Biochemist: The site on this KTSC domain-containing protein mixes polar and charged side chains with exposed hydrophobic ones, across strands and loops. How can a nanobody cover the greasy patches while satisfying the polar groups between them? Both chains are numbered sequentially, without antibody numbering.

Target: MGTVLTVTFCKYNTSTRYLKIFYNNGLAELYHPVPEFIYNNLLRSHDKAAFVQKYLEYDLHFNKVSLRP

Starting nanobody: QVQLQESGGGLVQTGGSLRLSCKASGRTSNIPFTAWSRQAPGKQREFVASISWSGSRTYYSGSVKGRFTVSRDNAKETVYLQMNDLKPEDSAVYYCAALVLEYPGGYRDVNEYWGRGTQVTVSS

Predicted structure:
């Protein structure tokens, strides 16, 4: 539980395309500007944390802003 | 705490060009992104383009890619949207938004500040 990073929820704004990802460890990240179809694929994914790491961080050039302390 | 003012809208014929400006004032430090969105009557506001603080990263919606170019002049605290090959479907109120990193309630978050918009009308 505390050792496995999981996404607890996310918030997406279609007009600005920012995507906030909240994790079970209390941290959150914002990615911008995520196209809506990528967000929809995240919602369908079996492992959302792995999806974020592979597609939002490694494969794509979305900017990341760390939220929360 | 950030104020945005769009300008440069107007009436133009199909195939024409316009250049929009978005001037930021107030607490303008720490604005990692500025975005352009648009809203046509009866439709939801939609993403058009965005640009990073440095200007090195730009993004476009599919409907405007190749026709619109976003740029910035940090000395003037202004972001531009060059719109070429305009179509009637581009008619909308164009808004700029600053995505500002702030500490609301003691937690680091991104807040949106929006301008009042500028009307772009593309006639046949």
């Amino acid at each position: 539980m505390g050792t496995v990073l999981t996404v607890t929820f996310c918030k997406y704004n279609t007009s600005t395309r920012y995507l906030k990802i909240f994790y079970n460890n209390g941290l959150a990240e914002l990615y911008h500007p995520v196209p809506e179809f990528i967000y929809n694929n995240l919602l369908r994914s079996h492992d959302k944390a792995a999806f974020v790491q592979k597609y939002l961080e490694y494969d794509l050039h979305f900017n990341k802003v760390s939220l929360r302390p | 705490q950030v104020q945005l003012q769009e300008s440069g809208g107007g009436l133009v014929q199909t195939g024409g060009s316009l250049r929009l400006s978005c001037k930021a004032s107030g607490r303008t430090s720490n604005i990692p992104f500025t975005a352009w969105s648009r809203q046509a009557p009866g439709k939801q506001r939609e993403f058009v383009a965005s640009i990073s603080w440095s200007g090195s990263r730009t993004y476009y919606s599919g409907s405007v890619k190749g026709r619109f170019t976003v740029s910035r002049d940090n000395a003037k605290e202004t972001v531009y949207l060059q719109m070429n090959d305009l179509k009637p479907e581009d008619s909308a109120v164009y808004y700029c938004a600053a995505l500002v990193l702030e500490y609301p309630g003691g937690y680091r978050d991104v807040n949106e500040y929006w301008g009042r918009g500028t009307q772009v009308t593309v006639s046949s």

Structural biologist: The structures here are models, so every effect on binding is a prediction too. Mutations are always in the nanobody, and each mutant is compared with the parent sequence, the best design so far.

Biochemist: P32 in CDR1 has no steady contact, and S50 in CDR2 hydrogen-bonds to target H32. Is P32Y/S50E expected to enhance or reduce affinity?

Structural biologist: Expected to reduce it. The mutant has no reliable pose, so contacts cannot explain why, and neither mutation can be blamed alone.

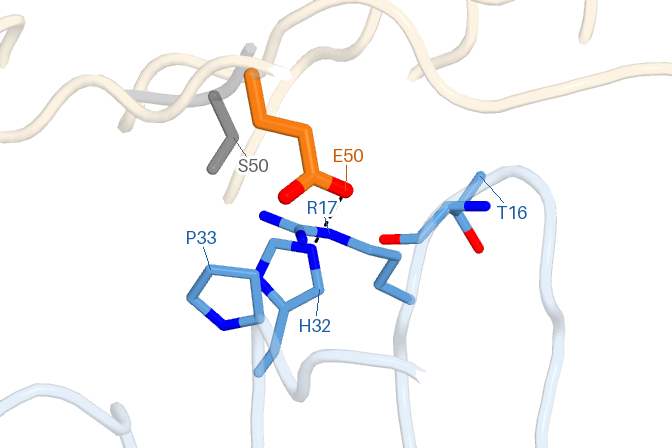
S50E near target T16, R17, H32 and P33, with the old side chain gray, the new one orange and target residues blue. Only one of the repeated predictions is pictured each time, with dashes for its possible hydrogen bonds; the description keeps to bonds found in a majority of the models.

Biochemist: R57 in CDR2 hydrogen-bonds to target N63 and the H61 backbone, while D109 in CDR3 forms a salt bridge with target K20. Does R57H/D109W strengthen binding?

Structural biologist: No, predicted binding gets weaker, and the placement is uncertain. Histidine has less reach than arginine, and tryptophan cannot replace the negative charge; either could matter.

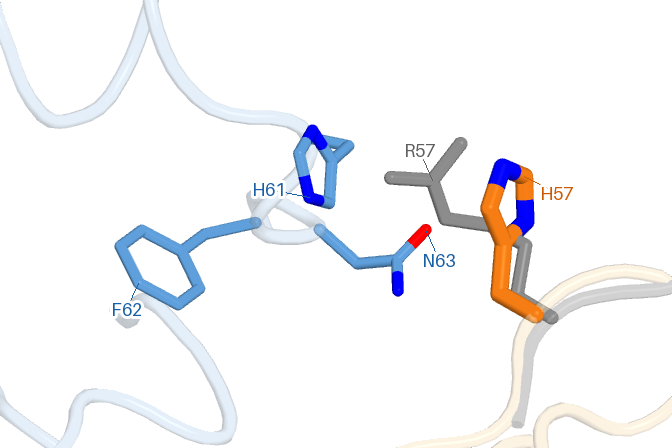
R57H, overlaid on the parent pose, near target H61, F62 and N63.

Biochemist: L101 in CDR3 rests against target V65. Would L101K/D109S, which also changes the partner of target K20, bind weaker or stronger?

Structural biologist: Much weaker, the prediction says, with no dependable pose. Trading an acid for serine and adding lysine may make the loop less suited to K20.

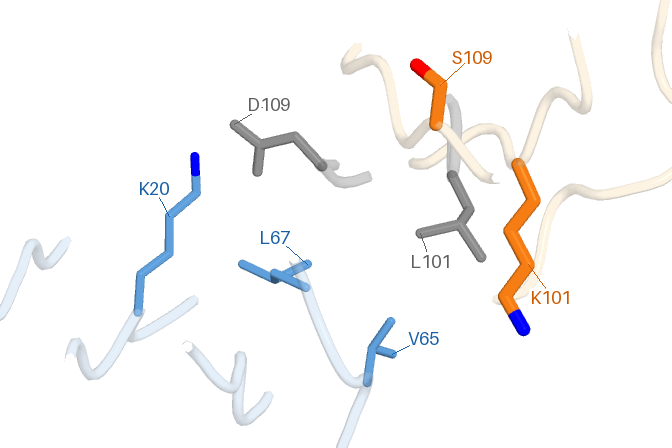
L101K/D109S, overlaid on the parent pose, near target K20, V65 and L67.

Biochemist: Y59 in CDR2 lies against target P33 and hydrogen-bonds to N63; V110 in CDR3 touches target L30. Is the binder improved by Y59I/V110P?

Structural biologist: It appears not; predicted binding worsens and the pose is unresolved. Isoleucine lacks tyrosine's hydroxyl, and proline removes a backbone NH, both plausible costs.

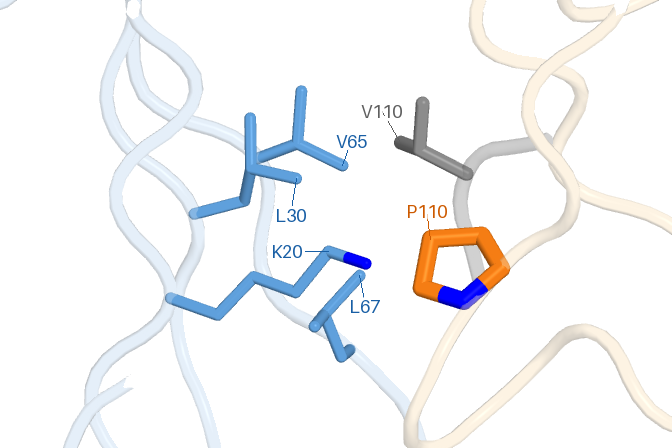
V110P near target K20, L30, V65 and L67.

Biochemist: Take S50, the partner of target H32, with Y59, the partner of target P33 and N63. Should S50Y/Y59W raise or lower affinity?

Structural biologist: It is expected to lower it greatly. No trustworthy complex emerges, but enlarging both side chains may crowd this patch.

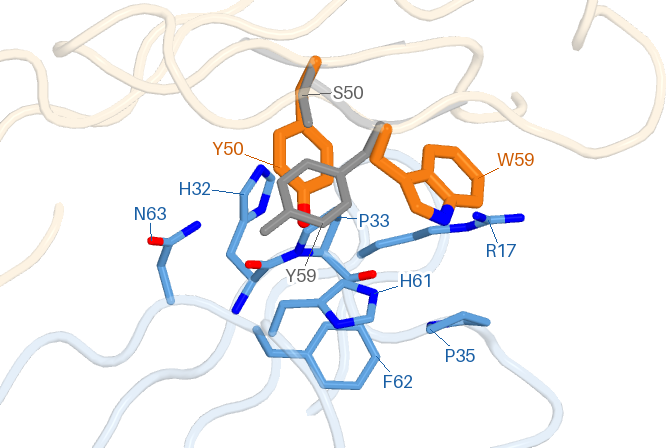
S50Y/Y59W, overlaid on the parent pose, near target H32, P33 and N63.

Biochemist: E112 in CDR3 hydrogen-bonds to target N13, T16 and Y18, and leans on that ring. Does Y59I/E112T, again altering the contact with target P33 and N63, strengthen binding?

Structural biologist: No, modelled binding gets far weaker, without a settled pose. Threonine is probably too short for glutamate's network, although the lost tyrosine may contribute.

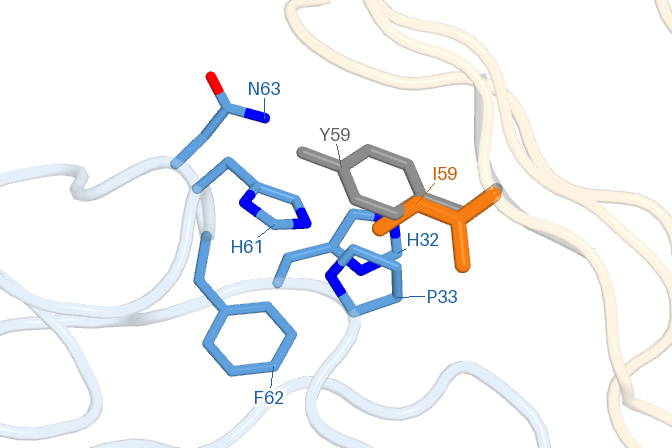
Y59I, overlaid on the parent pose, near target H32, P33 and N63.

Biochemist: F33 in CDR1 covers target H32 and N63, and L99 in CDR3 touches target T16 and H32. Would F33T/L99S bind weaker or stronger?

Structural biologist: Far weaker, most likely. The model cannot place it securely, and I suspect two small polar residues leave too little hydrophobic cover around H32.

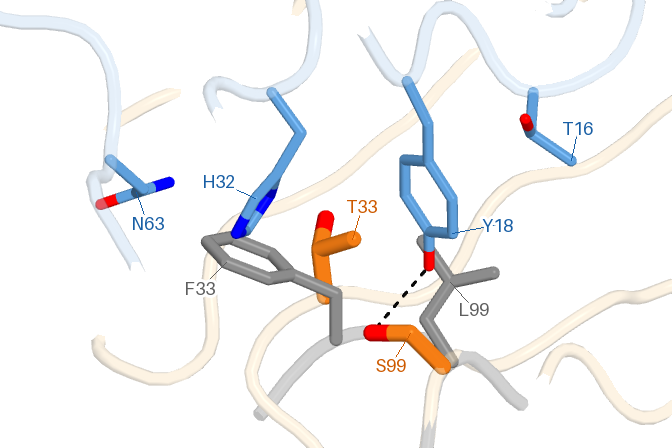
F33T/L99S near target T16, Y18, H32 and N63.

Biochemist: Is the binder improved by S50Y/L101I, at the contacts with target H32 and V65 respectively?

Structural biologist: It appears not; predicted binding worsens sharply and the docking is unclear. Leucine to isoleucine is conservative, so the bulky tyrosine is my suspect, though it is never tested alone.

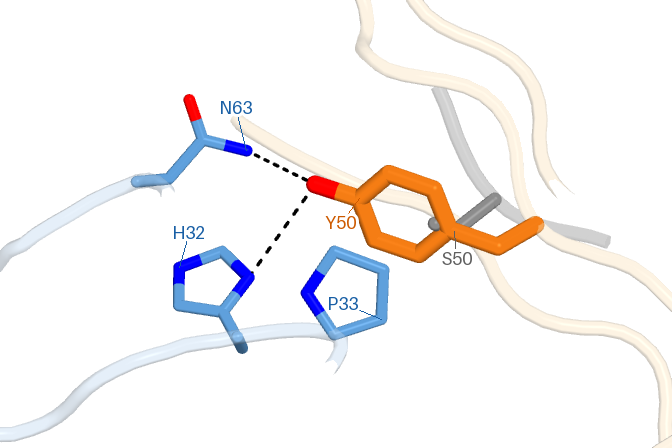
S50Y near target H32, P33 and N63.

Biochemist: R57 reaches target H61 and N63, and L101 meets target V65. Is R57Y/L101N expected to enhance or reduce affinity?

Structural biologist: Expected to reduce it considerably, with no credible pose. A rigid ring may not reproduce arginine's hydrogen bonds, but asparagine's share is unknown.

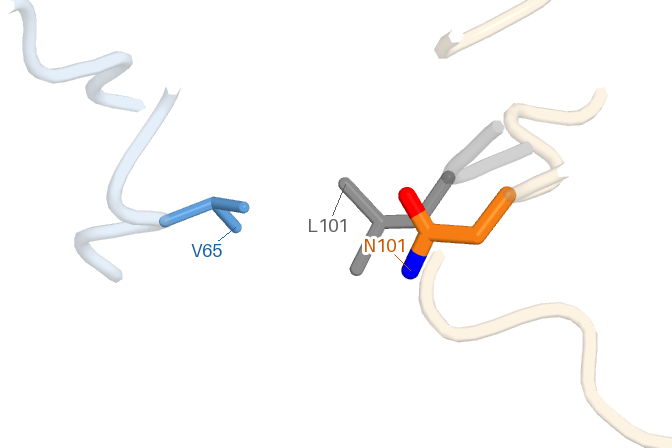
L101N, overlaid on the parent pose, near target V65.

Biochemist: P32 has no steady partner, while Y107 in CDR3 lies along target R68. Does P32Y/Y107R strengthen binding?

Structural biologist: Yes, it strengthens predicted binding and becomes the parent sequence. Y32 packs against target H32 and V65, while R107 touches target P69 and hydrogen-bonds to its backbone. These additions seem to outweigh E112 losing its hydrogen bond to target Y18, though I cannot divide the credit.

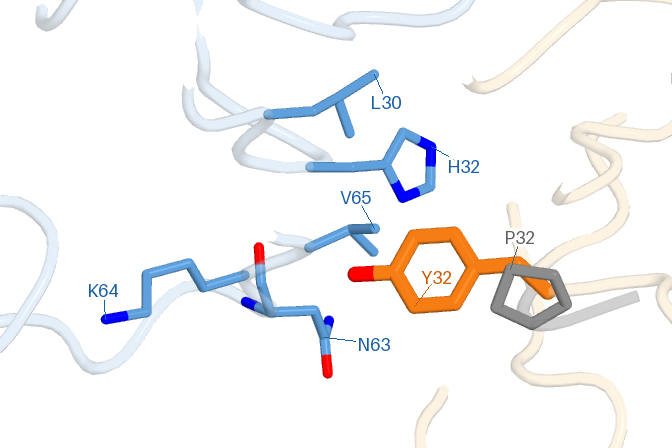
P32Y near target L30, H32, N63 and V65.

Biochemist: Now Y32 covers target H32 and V65, and R57 touches and hydrogen-bonds to target N63. Would Y32W/R57T bind weaker or stronger?

Structural biologist: Probably neither; the predictions are roughly equal, so the parent stays. W32 spreads over target L30, H32, N63, K64 and V65, but T57 makes no lasting contact. S50 regains its bond to target H32, and L101 its packing against V65. Gains and losses may cancel.

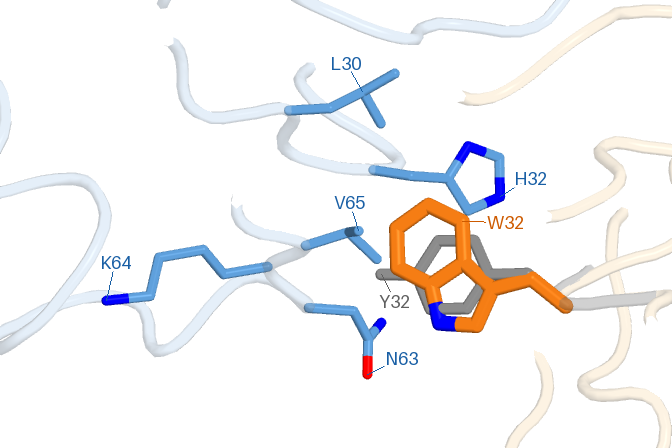
Y32W near target L30, H32, N63, K64 and V65.

Biochemist: In this parent, L99 sits against target Y18, and R108 in CDR3 pairs backbone to backbone with target R68. Is the binder improved by L99R/R108K?

Structural biologist: It appears not; modelled binding is far worse, with no clear pose. Lysine can make the same backbone bond, so putting a charge at hydrophobic position 99 seems the likelier problem.

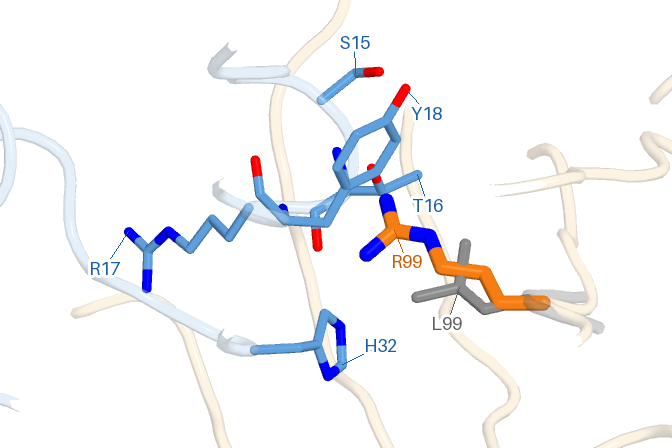
L99R, overlaid on the parent pose, near target T16, Y18 and H32.

Biochemist: Y59 still meets target P33 and N63; E112 hydrogen-bonds to target N13 and T16 and touches Y18. Should Y59M/E112H raise or lower affinity?

Structural biologist: It is expected to lower it steeply. The geometry is uncertain, but losing both hydroxyl and carboxylate probably disrupts two polar attachments.

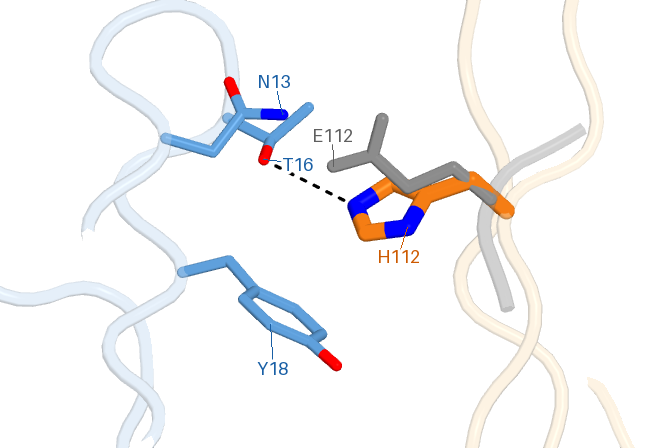
E112H near target N13, T16 and Y18.

Biochemist: L101 now only grazes target V65, and P104 in CDR3 has no stable contact. Does L101Q/P104M strengthen binding?

Structural biologist: Yes, predicted binding strengthens, and both mutations carry forward. The contacts do not explain it: Q101 still just brushes V65, M104 finds no steady partner, and R107 loses its bond to target P69.

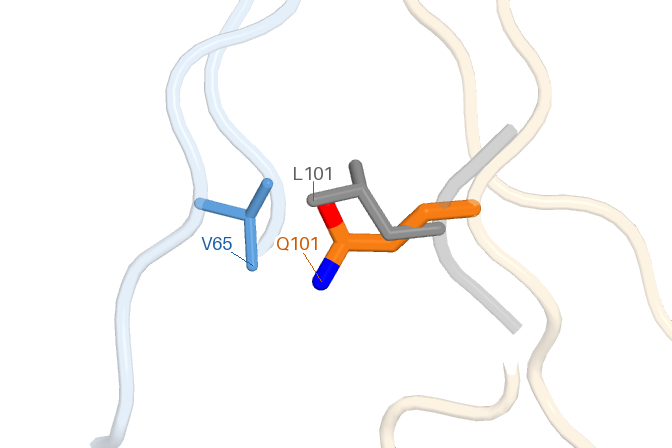
L101Q near target V65.

Biochemist: R57 and Y59 both hydrogen-bond to target N63, and Y59 also covers P33. Would R57E/Y59T bind weaker or stronger?

Structural biologist: Much weaker, most likely, and no convincing pose is predicted. Changing both partners of N63 may leave CDR2 poorly anchored.

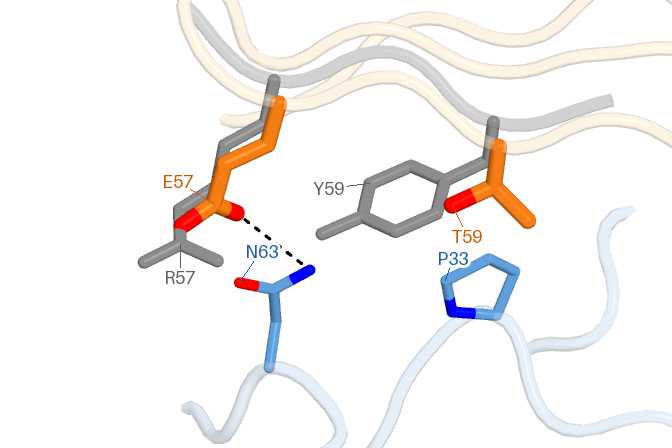
R57E/Y59T near target P33 and N63.

Biochemist: Y32 touches target V65, and V110 touches target L30. Is the binder improved by Y32R/V110I?

Structural biologist: It appears not; predicted binding worsens. R32 still touches V65, and I110 keeps L30 while its backbone hydrogen-bonds to target K20. F33 and L99 gain packing too, but R107 now lies near target R68. That repulsion, or the lost aromatic ring, may outweigh the extra contacts.

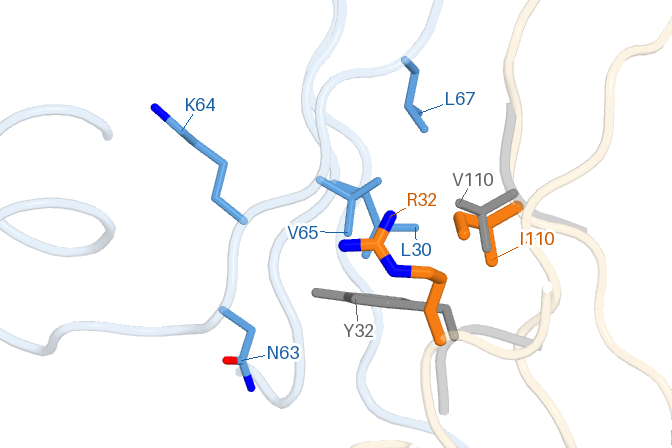
Y32R/V110I near target L30, N63, V65 and L67.

Biochemist: S50 now scarcely reaches target P33, and R57 hydrogen-bonds to target N63. Is S50E/R57K expected to enhance or reduce affinity?

Structural biologist: Expected to enhance it, making this the parent sequence. E50 hydrogen-bonds to target H32 and packs against P33, while K57 keeps the N63 bond. Framework residues R45, F47 and W114 gain contacts with target T14 and S15. Glutamate's reach may help, but S50E also featured in an earlier setback, so its value probably depends on the surrounding sequence.

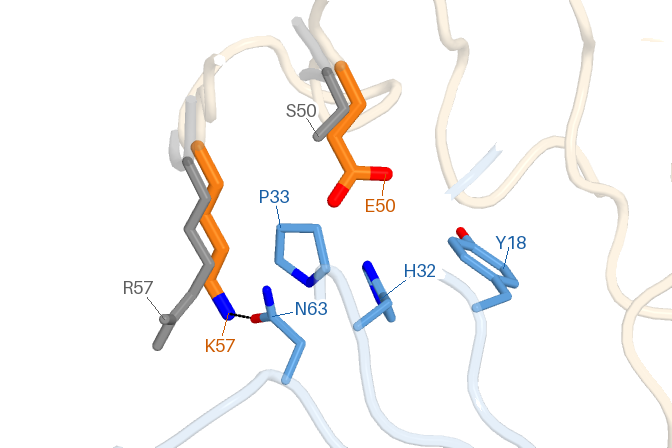
S50E/R57K near target Y18, H32, P33 and N63.

Biochemist: Y32 now hydrogen-bonds to target H32 and packs against it and V65; G106 in CDR3 skims target R68. Does Y32R/G106M strengthen binding?

Structural biologist: No, predicted binding gets far weaker. Neither new side chain holds a contact. Despite added packing by F33, L99 and E112, both D109 and V110 lose their bonds to target K20, and E112 loses its bond to target N13. Removing the ring or a flexible glycine may shift CDR3.

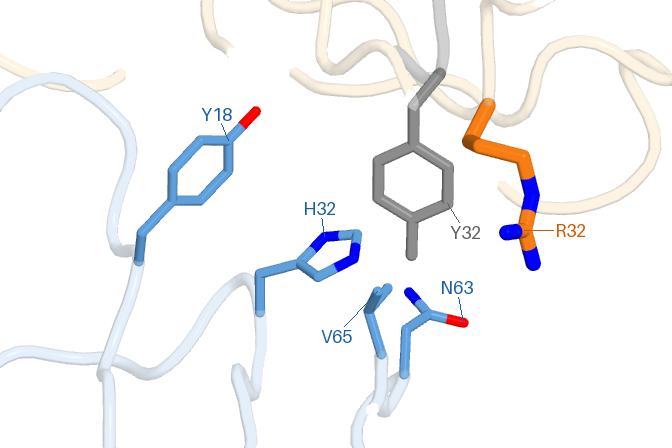
Y32R near target Y18, H32, N63 and V65.

Biochemist: Which design comes out best, and what does this target want?

Structural biologist: The best carries P32Y/S50E/R57K/L101Q/P104M/Y107R. It has a confidently modelled interface and is predicted to bind far better than the start.

Final nanobody: QVQLQESGGGLVQTGGSLRLSCKASGRTSNIYFTAWSRQAPGKQREFVAEISWSGSKTYYSGSVKGRFTVSRDNAKETVYLQMNDLKPEDSAVYYCAALVQEYMGGRRDVNEYWGRGTQVTVSS

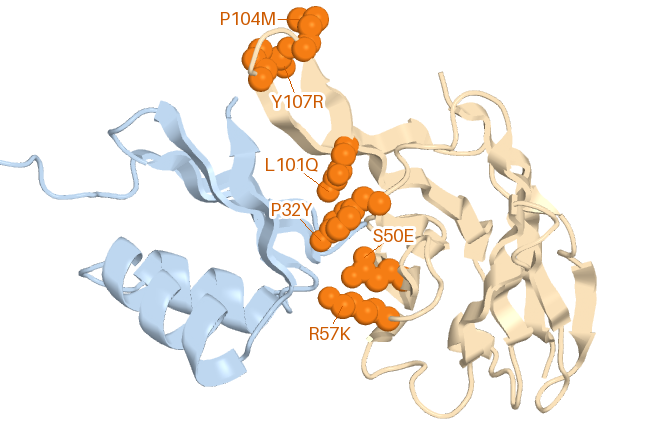
The final complex, with the target pale blue, the nanobody pale orange and mutated side chains as orange spheres.

Structural biologist: The predictions favor aromatics at binder positions 32 and 33 over target H32, and glutamate at 50 hydrogen-bonding to it, at least in this background. They favor a long basic residue at 57 and tyrosine at 59 for target N63 and P33. In CDR3, they favor hydrophobic L99 and V110 against target Y18 and L30, acidic D109 and E112 facing target K20 and N13, and backbone pairing between R108 and target R68. Framework S37, R45, F47 and W114 hold the target's T14 to R17 stretch.

They disfavor arginine at 32, tyrosine at 50, polar or charged residues at 99, and replacing Y59, D109 or E112. Every mutation comes paired with another, so each of these preferences remains an inference.